# Shaping a nanobody for a Deinococcus DUF4333 protein

A long, positively charged lysine stands out on a short loop of the target, a DUF4333 domain-containing protein from Deinococcus. The rest of the site is mostly helical, with hydrophobic side chains among polar and charged ones.

Target sequence, possibly one domain of the protein: MTRPHLLLLLPCLLLTACKRGEVSDTDRQQTIQTQAIRYVQIAQVAAVNAFAEQGQKALPPTPCDDPMFGLKPGRVFTVQSCTLRTDDRGQATVAATFKEGFAVLGDAQGVRVVPEGDLPPLN

Starting nanobody: QVQLVETGGGLVQAGGSLRLSCAASGRSLSHFSMAWFRQAPGTEREFVALINLFEDAYYADSVKGRFVISRDNDKNMAYLQMNSLKSEDTAIYYCGAVLKPNPPVRGLEKKVHYWGQGTQVTVSS

The structures and binding effects described here all come from computation, and only experiments could confirm them. Numbering runs sequentially along each chain, without an antibody scheme, and residues are the nanobody's unless assigned to the target. Each variant is compared with the parent, the best design so far, and replaces it only by outranking it.

## L53F/K100N

What follows from an aromatic ring in CDR2 and a shorter, neutral side chain in CDR3?

Prediction: L53F/K100N is predicted to weaken binding. In the parent, Leu53 rests against target Ile42, while Lys100 forms a salt bridge with target Glu53 and hydrogen-bonds to the backbone of target Met68. Asparagine lacks lysine's charge and reach, but the variant cannot be placed reliably enough to confirm that explanation.

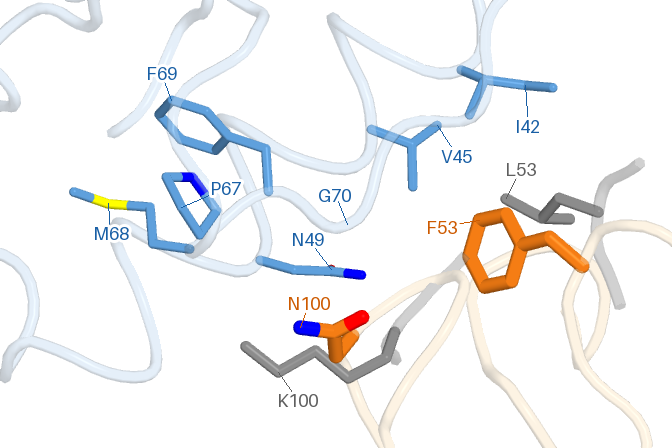
L53F/K100N near target Ile42 and Met68, with old side chains gray, new ones orange and target residues blue. In every panel, a dashed line is a polar contact in that particular model; the description keeps to bonds found in a majority of the models.

## F54L/N102H

How do leucine in CDR2 and histidine in CDR3 fare?

Prediction: F54L/N102H comes out behind in the prediction. Phe54 lies against the target's Ile42, Leu71 and Lys72, whereas Asn102 only grazes target Gly70 and Lys72. Leucine may cover that patch less fully, although the new contacts are uncertain.

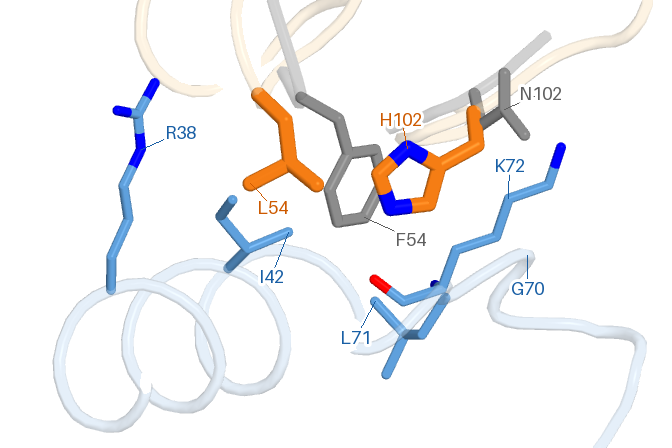
F54L/N102H beside target Ile42, Gly70, Leu71 and Lys72.

## K100M/N102F

What if two polar CDR3 residues become hydrophobic?

Prediction: K100M/N102F is predicted to impair binding. Methionine approaches lysine's length but cannot reproduce its salt bridge or donate its hydrogen bond. Without a dependable pose, the part played by Phe102 stays unknown.

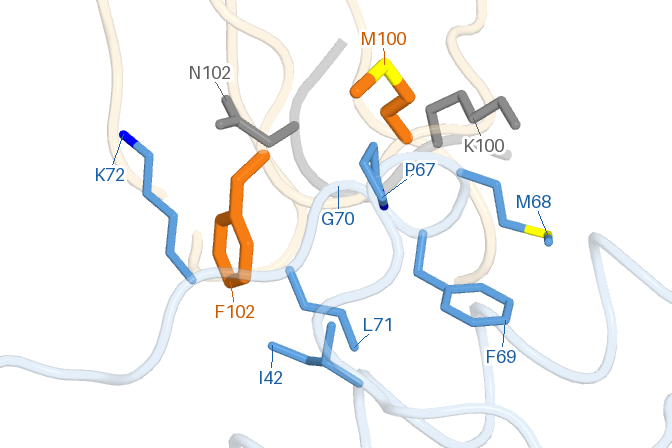
K100M/N102F near target Met68, Gly70 and Lys72.

## K100R/P101S

What do arginine and serine do as CDR3 neighbors?

Prediction: K100R/P101S is predicted to weaken binding. Arginine keeps the positive charge, while serine removes the proline ring that touches target Ile42. A looser loop with less hydrophobic contact is a plausible cause, but the model settles on no clear arrangement.

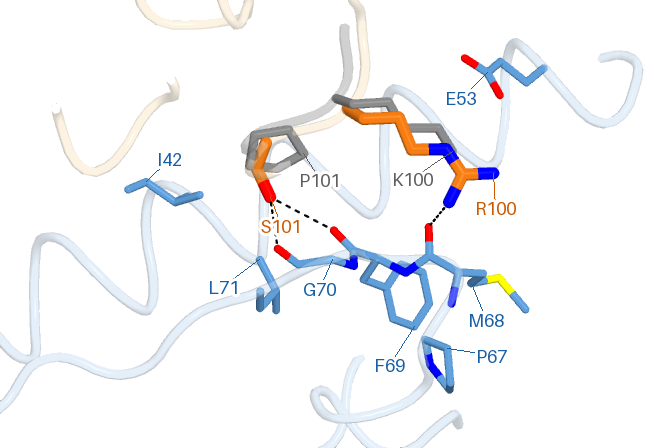
K100R/P101S near target Ile42, Glu53 and Met68.

## S30K/D56E

What happens with a lysine in CDR1 and a longer acid in CDR2?

Prediction: S30K/D56E comes out behind in the prediction. Ser30 brushes target Arg38, which could repel a lysine. Asp56 forms a salt bridge with target Lys72, and glutamate could alter its geometry. The pose is too uncertain to check either idea.

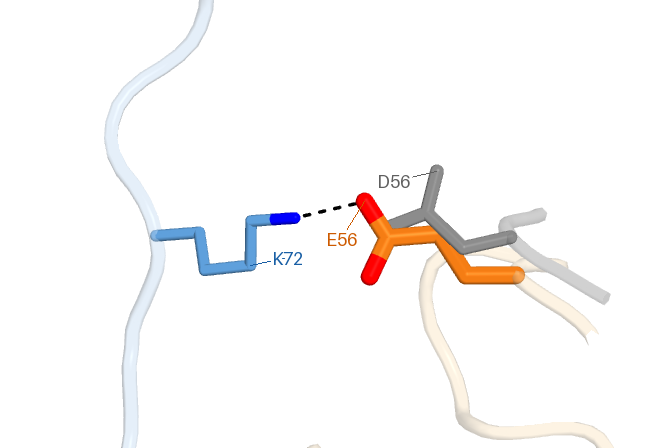
D56E beside target Lys72.

## S30T/F54I

How does a pair of beta-branched residues fare?

Prediction: S30T/F54I is predicted to impair binding greatly, and its placement is unresolved. Threonine adds a methyl group near target Arg38, and isoleucine removes the ring lying against target Ile42, Leu71 and Lys72. Alongside the Leu54 variant, this suggests that the patch suits a broad aromatic surface.

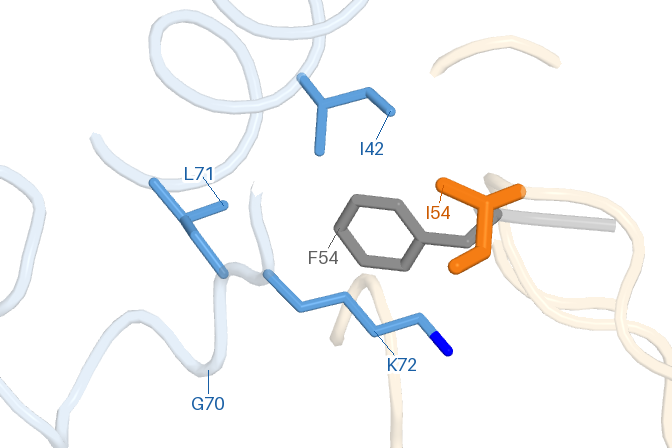
F54I, laid onto the parent's pose, with target Ile42, Leu71 and Lys72.

## S30Q/L53F

What comes of enlarging one residue each in CDR1 and CDR2?

Prediction: S30Q/L53F comes out far behind in the prediction. Phenylalanine may be too bulky for Leu53's place against target Ile42, and glutamine needs more room near target Arg38. No trustworthy structure separates their effects.

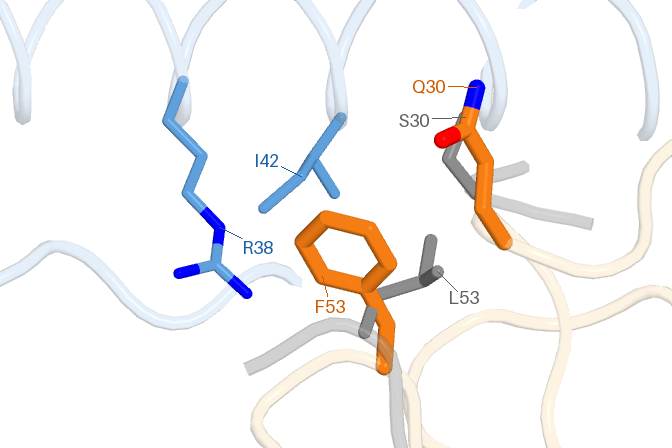
S30Q/L53F beside target Arg38 and Ile42.

## F54W/L99M

What about tryptophan in CDR2 with methionine in CDR3?

Prediction: F54W/L99M is predicted to improve binding and becomes the parent. Trp54 meets the same target residues as phenylalanine, Ile42, Leu71 and Lys72, with a larger ring. Met99, like leucine, lies against target Asn49 and Glu53 and makes a backbone hydrogen bond to that asparagine.

New backbone hydrogen bonds link His31 to target Asn49 and Leu53 to target Arg38. The whole interface may sit more snugly, though neither change can take the credit alone.

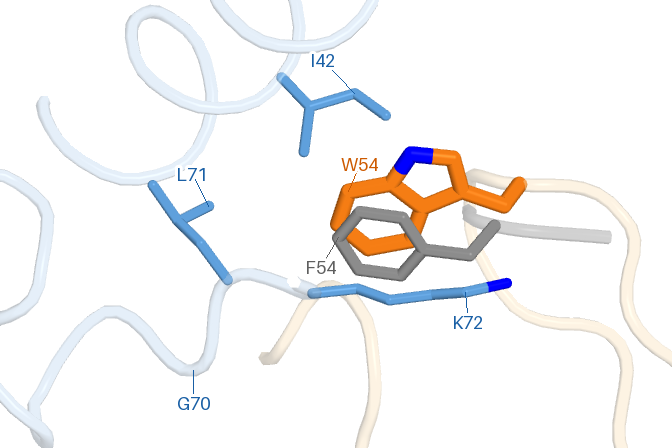
F54W against target Ile42, Leu71 and Lys72.

## D56E/M99Y

How does the new parent respond to glutamate in CDR2 and tyrosine in CDR3?

Prediction: D56E/M99Y is predicted to weaken binding. Glu56 keeps the salt bridge with target Lys72, and Tyr99 keeps methionine's contacts with target Asn49 and Glu53, including the backbone hydrogen bond. The contacts leave this result unexplained.

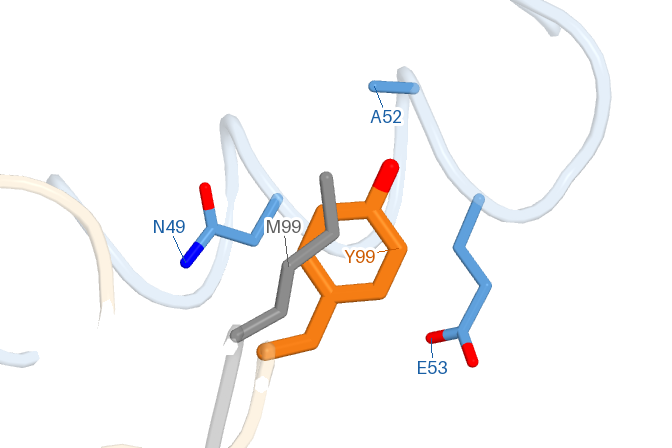
M99Y beside target Asn49, Ala52 and Glu53.

## L53M/N102D

What if CDR2 gains a methionine and CDR3 an acid?

Prediction: L53M/N102D is predicted to weaken binding sharply. Methionine replaces the leucine touching target Ile42 and Arg38. Aspartate might attract target Lys72, but it could also face backbone oxygens around target Gly70. The modelled complex is too doubtful to say.

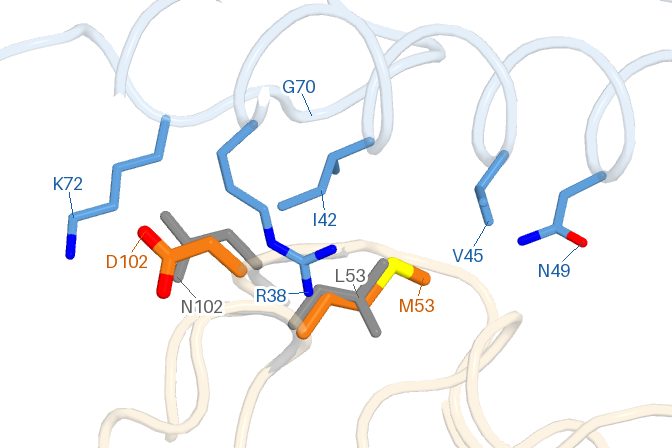
L53M/N102D near target Arg38, Ile42, Gly70 and Lys72.

## H31P/P101S

What results from adding a proline to CDR1 and removing one from CDR3?

Prediction: H31P/P101S comes out well behind in the prediction, with no reliable pose. His31 touches target Val45 and makes a backbone hydrogen bond to target Asn49, an arrangement proline could distort. Serine again removes the ring that meets target Ile42.

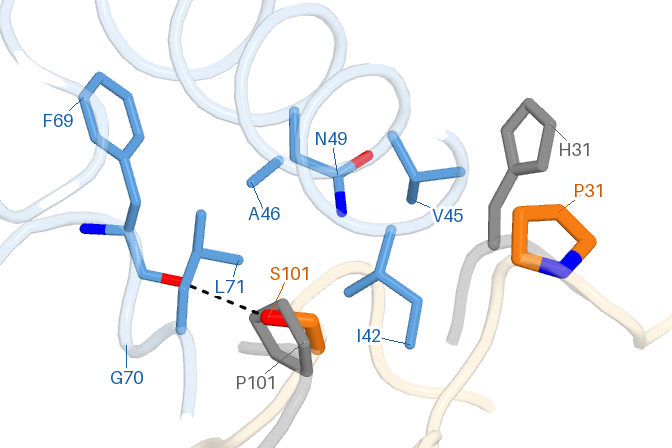
H31P/P101S near target Ile42, Val45 and Asn49.

## L53I/P101E

How do a leucine isomer in CDR2 and glutamate in CDR3 fare?

Prediction: L53I/P101E is predicted to impair binding severely. Both original residues contact target Ile42. Isoleucine shifts the branch point, and glutamate brings charge to a hydrophobic surface, which is probably costly, although the variant's position is uncertain.

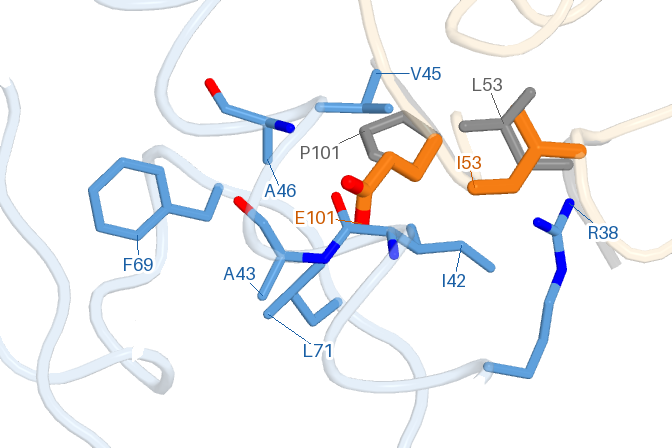
L53I/P101E, laid onto the parent's pose, near target Arg38, Ile42 and Phe69.

## S28P/N102H

What follows from proline in CDR1 and histidine in CDR3?

Prediction: S28P/N102H comes out ahead in the prediction and is carried forward. Where Asn102 only skims the target's loop, His102 lies against target Lys72 and forms a backbone-to-backbone hydrogen bond with target Gly70. Neither Ser28 nor Pro28 steadily touches the target, though proline might stiffen CDR1.

His102 also appears in the losing F54L/N102H variant, so any benefit may depend on the residues around it.

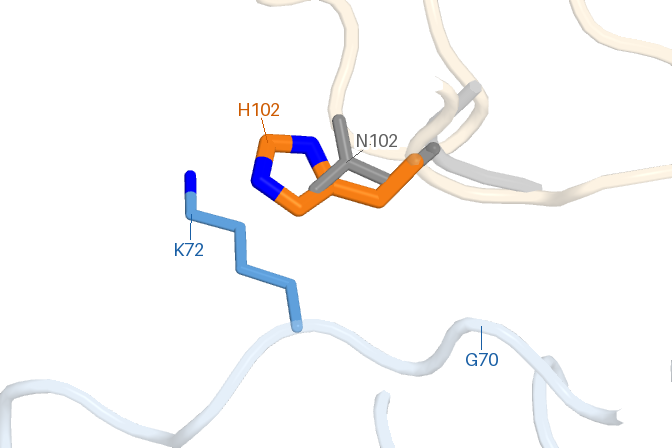
N102H beside target Gly70 and Lys72.

## K100P/P101M

What if the CDR3 proline moves back one place, with methionine taking its old position?

Prediction: K100P/P101M is predicted to weaken binding substantially. In this parent, Lys100 hydrogen-bonds to the backbone of target Met68, without its initial salt bridge, and Pro101 nestles against target Ile42, Gly70 and Leu71. Proline cannot supply lysine's bond and may reshape the loop, but no credible pose emerges.

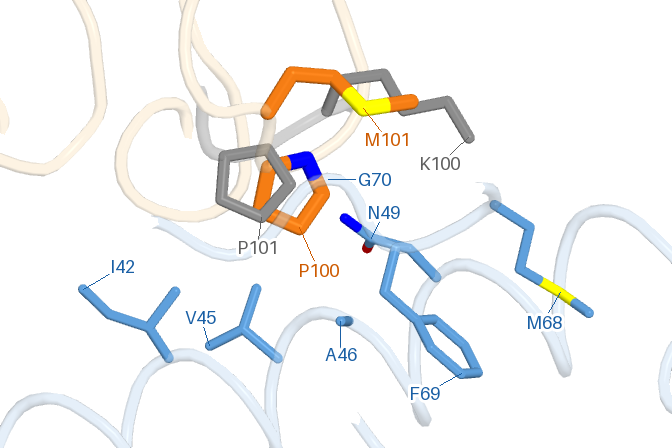
K100P/P101M near target Ile42, Met68 and Gly70.

## D56Q/M99K

What happens when CDR2 loses an acid and CDR3 gains a base?

Prediction: D56Q/M99K comes out far behind in the prediction. Neutral glutamine cannot form Asp56's salt bridge with target Lys72. Lys99 could in principle pair with target Glu53, but it puts a charge where methionine lies against the helix. The actual contacts remain unresolved.

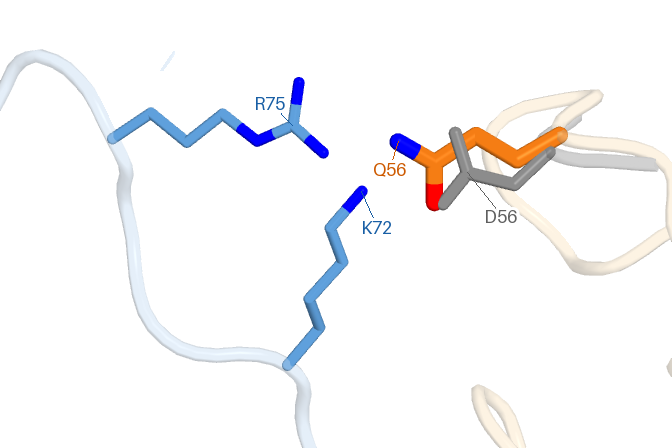
D56Q, laid onto the parent's pose, near target Lys72 and Arg75.

## L53M/K100N

How do methionine in CDR2 and asparagine in CDR3 work together?

Prediction: L53M/K100N is predicted to impair binding. Met53 retains the contacts with target Arg38 and Ile42 and also reaches target Val45. Asn100, however, loses the hydrogen bond to target Met68 and only brushes target Gly70, while His102 loses its backbone bond to that glycine. Lysine's reach may help hold CDR3 against this stretch.

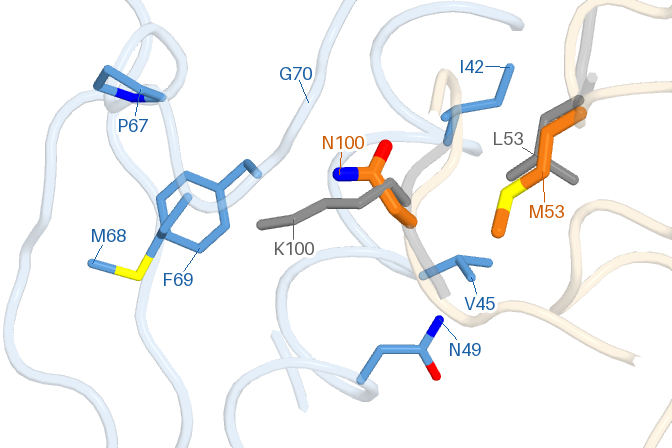
L53M/K100N near target Ile42, Val45, Met68 and Gly70.

## R27Y/H113D

What comes of tyrosine in CDR1 and aspartate late in CDR3?

Prediction: R27Y/H113D is predicted to strengthen binding and becomes the parent. Tyr27 preserves arginine's hydrogen bond to target Asn49 and adds close contact with that residue and target Ala52. His31 gains contact with target Val48 and another hydrogen bond to target Asn49, and Leu53 reaches target Val45.

His113 only grazes target Glu53, and Asp113 places a like charge near it. That looks unfavorable, so tyrosine is the likelier source of the gain, though it is not tested alone.

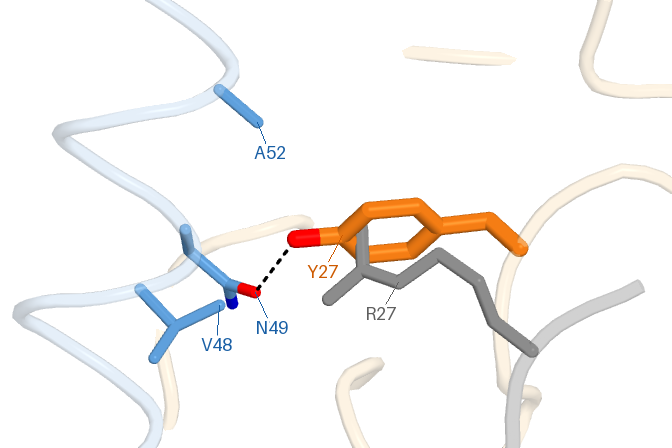
R27Y beside target Val48, Asn49 and Ala52.

## Y27R/M99L

What if these two positions return to their starting residues?

Prediction: Y27R/M99L is predicted to impair binding greatly. Arg27 still hydrogen-bonds to target Asn49 but lacks the ring's snug contact there and with target Ala52. Leu99 keeps methionine's partners. His31 loses target Val48 and its added bond to target Asn49, and His102 loses its bond to target Gly70, suggesting that the loops depend on each other for their fit.

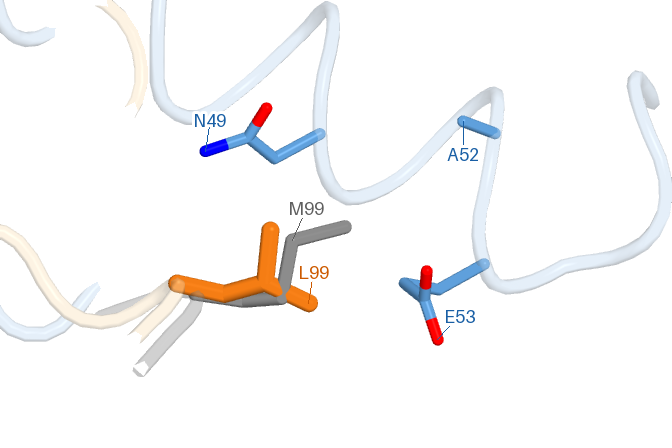
M99L beside target Asn49, Ala52 and Glu53.

## The final design

The best design carries R27Y/S28P/F54W/L99M/N102H/H113D. It comes out far ahead of the starting nanobody in the prediction, and its interface is modelled with confidence.

Final sequence: QVQLVETGGGLVQAGGSLRLSCAASGYPLSHFSMAWFRQAPGTEREFVALINLWEDAYYADSVKGRFVISRDNDKNMAYLQMNSLKSEDTAIYYCGAVMKPHPPVRGLEKKVDYWGQGTQVTVSS

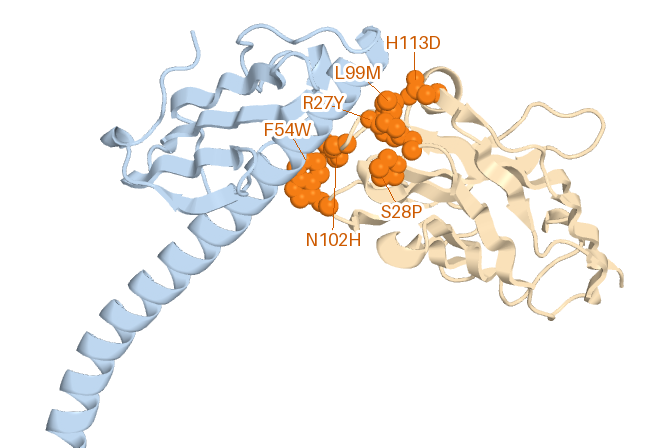
The final complex, with the target pale blue, the nanobody pale orange and side chains that differ from the start as orange spheres.

## What this target wants

The predictions favor hydrophobic cover around target Ile42, supplied by Leu53, Pro101 and a large aromatic, Trp54, which also spans target Leu71 and Lys72. Around target Asn49, they favor rings that can hydrogen-bond, Tyr27 and His31, together with flexible, nonpolar Met99.

Along the target's Met68 to Lys72 stretch, they favor a long hydrogen-bond donor, Lys100, a close-fitting ring, His102, and a short acid, Asp56, to pair with the target's lysine. Pro28 and Asp113 accompany gains without clear contributions of their own.

The predictions argue against smaller aliphatic residues at nanobody position 54, added bulk at 30, neutralizing Asp56, or replacing His31, Leu53, Lys100 or Pro101. Because every variant pairs two changes, and many lack a dependable pose, these preferences are inferences rather than isolated effects.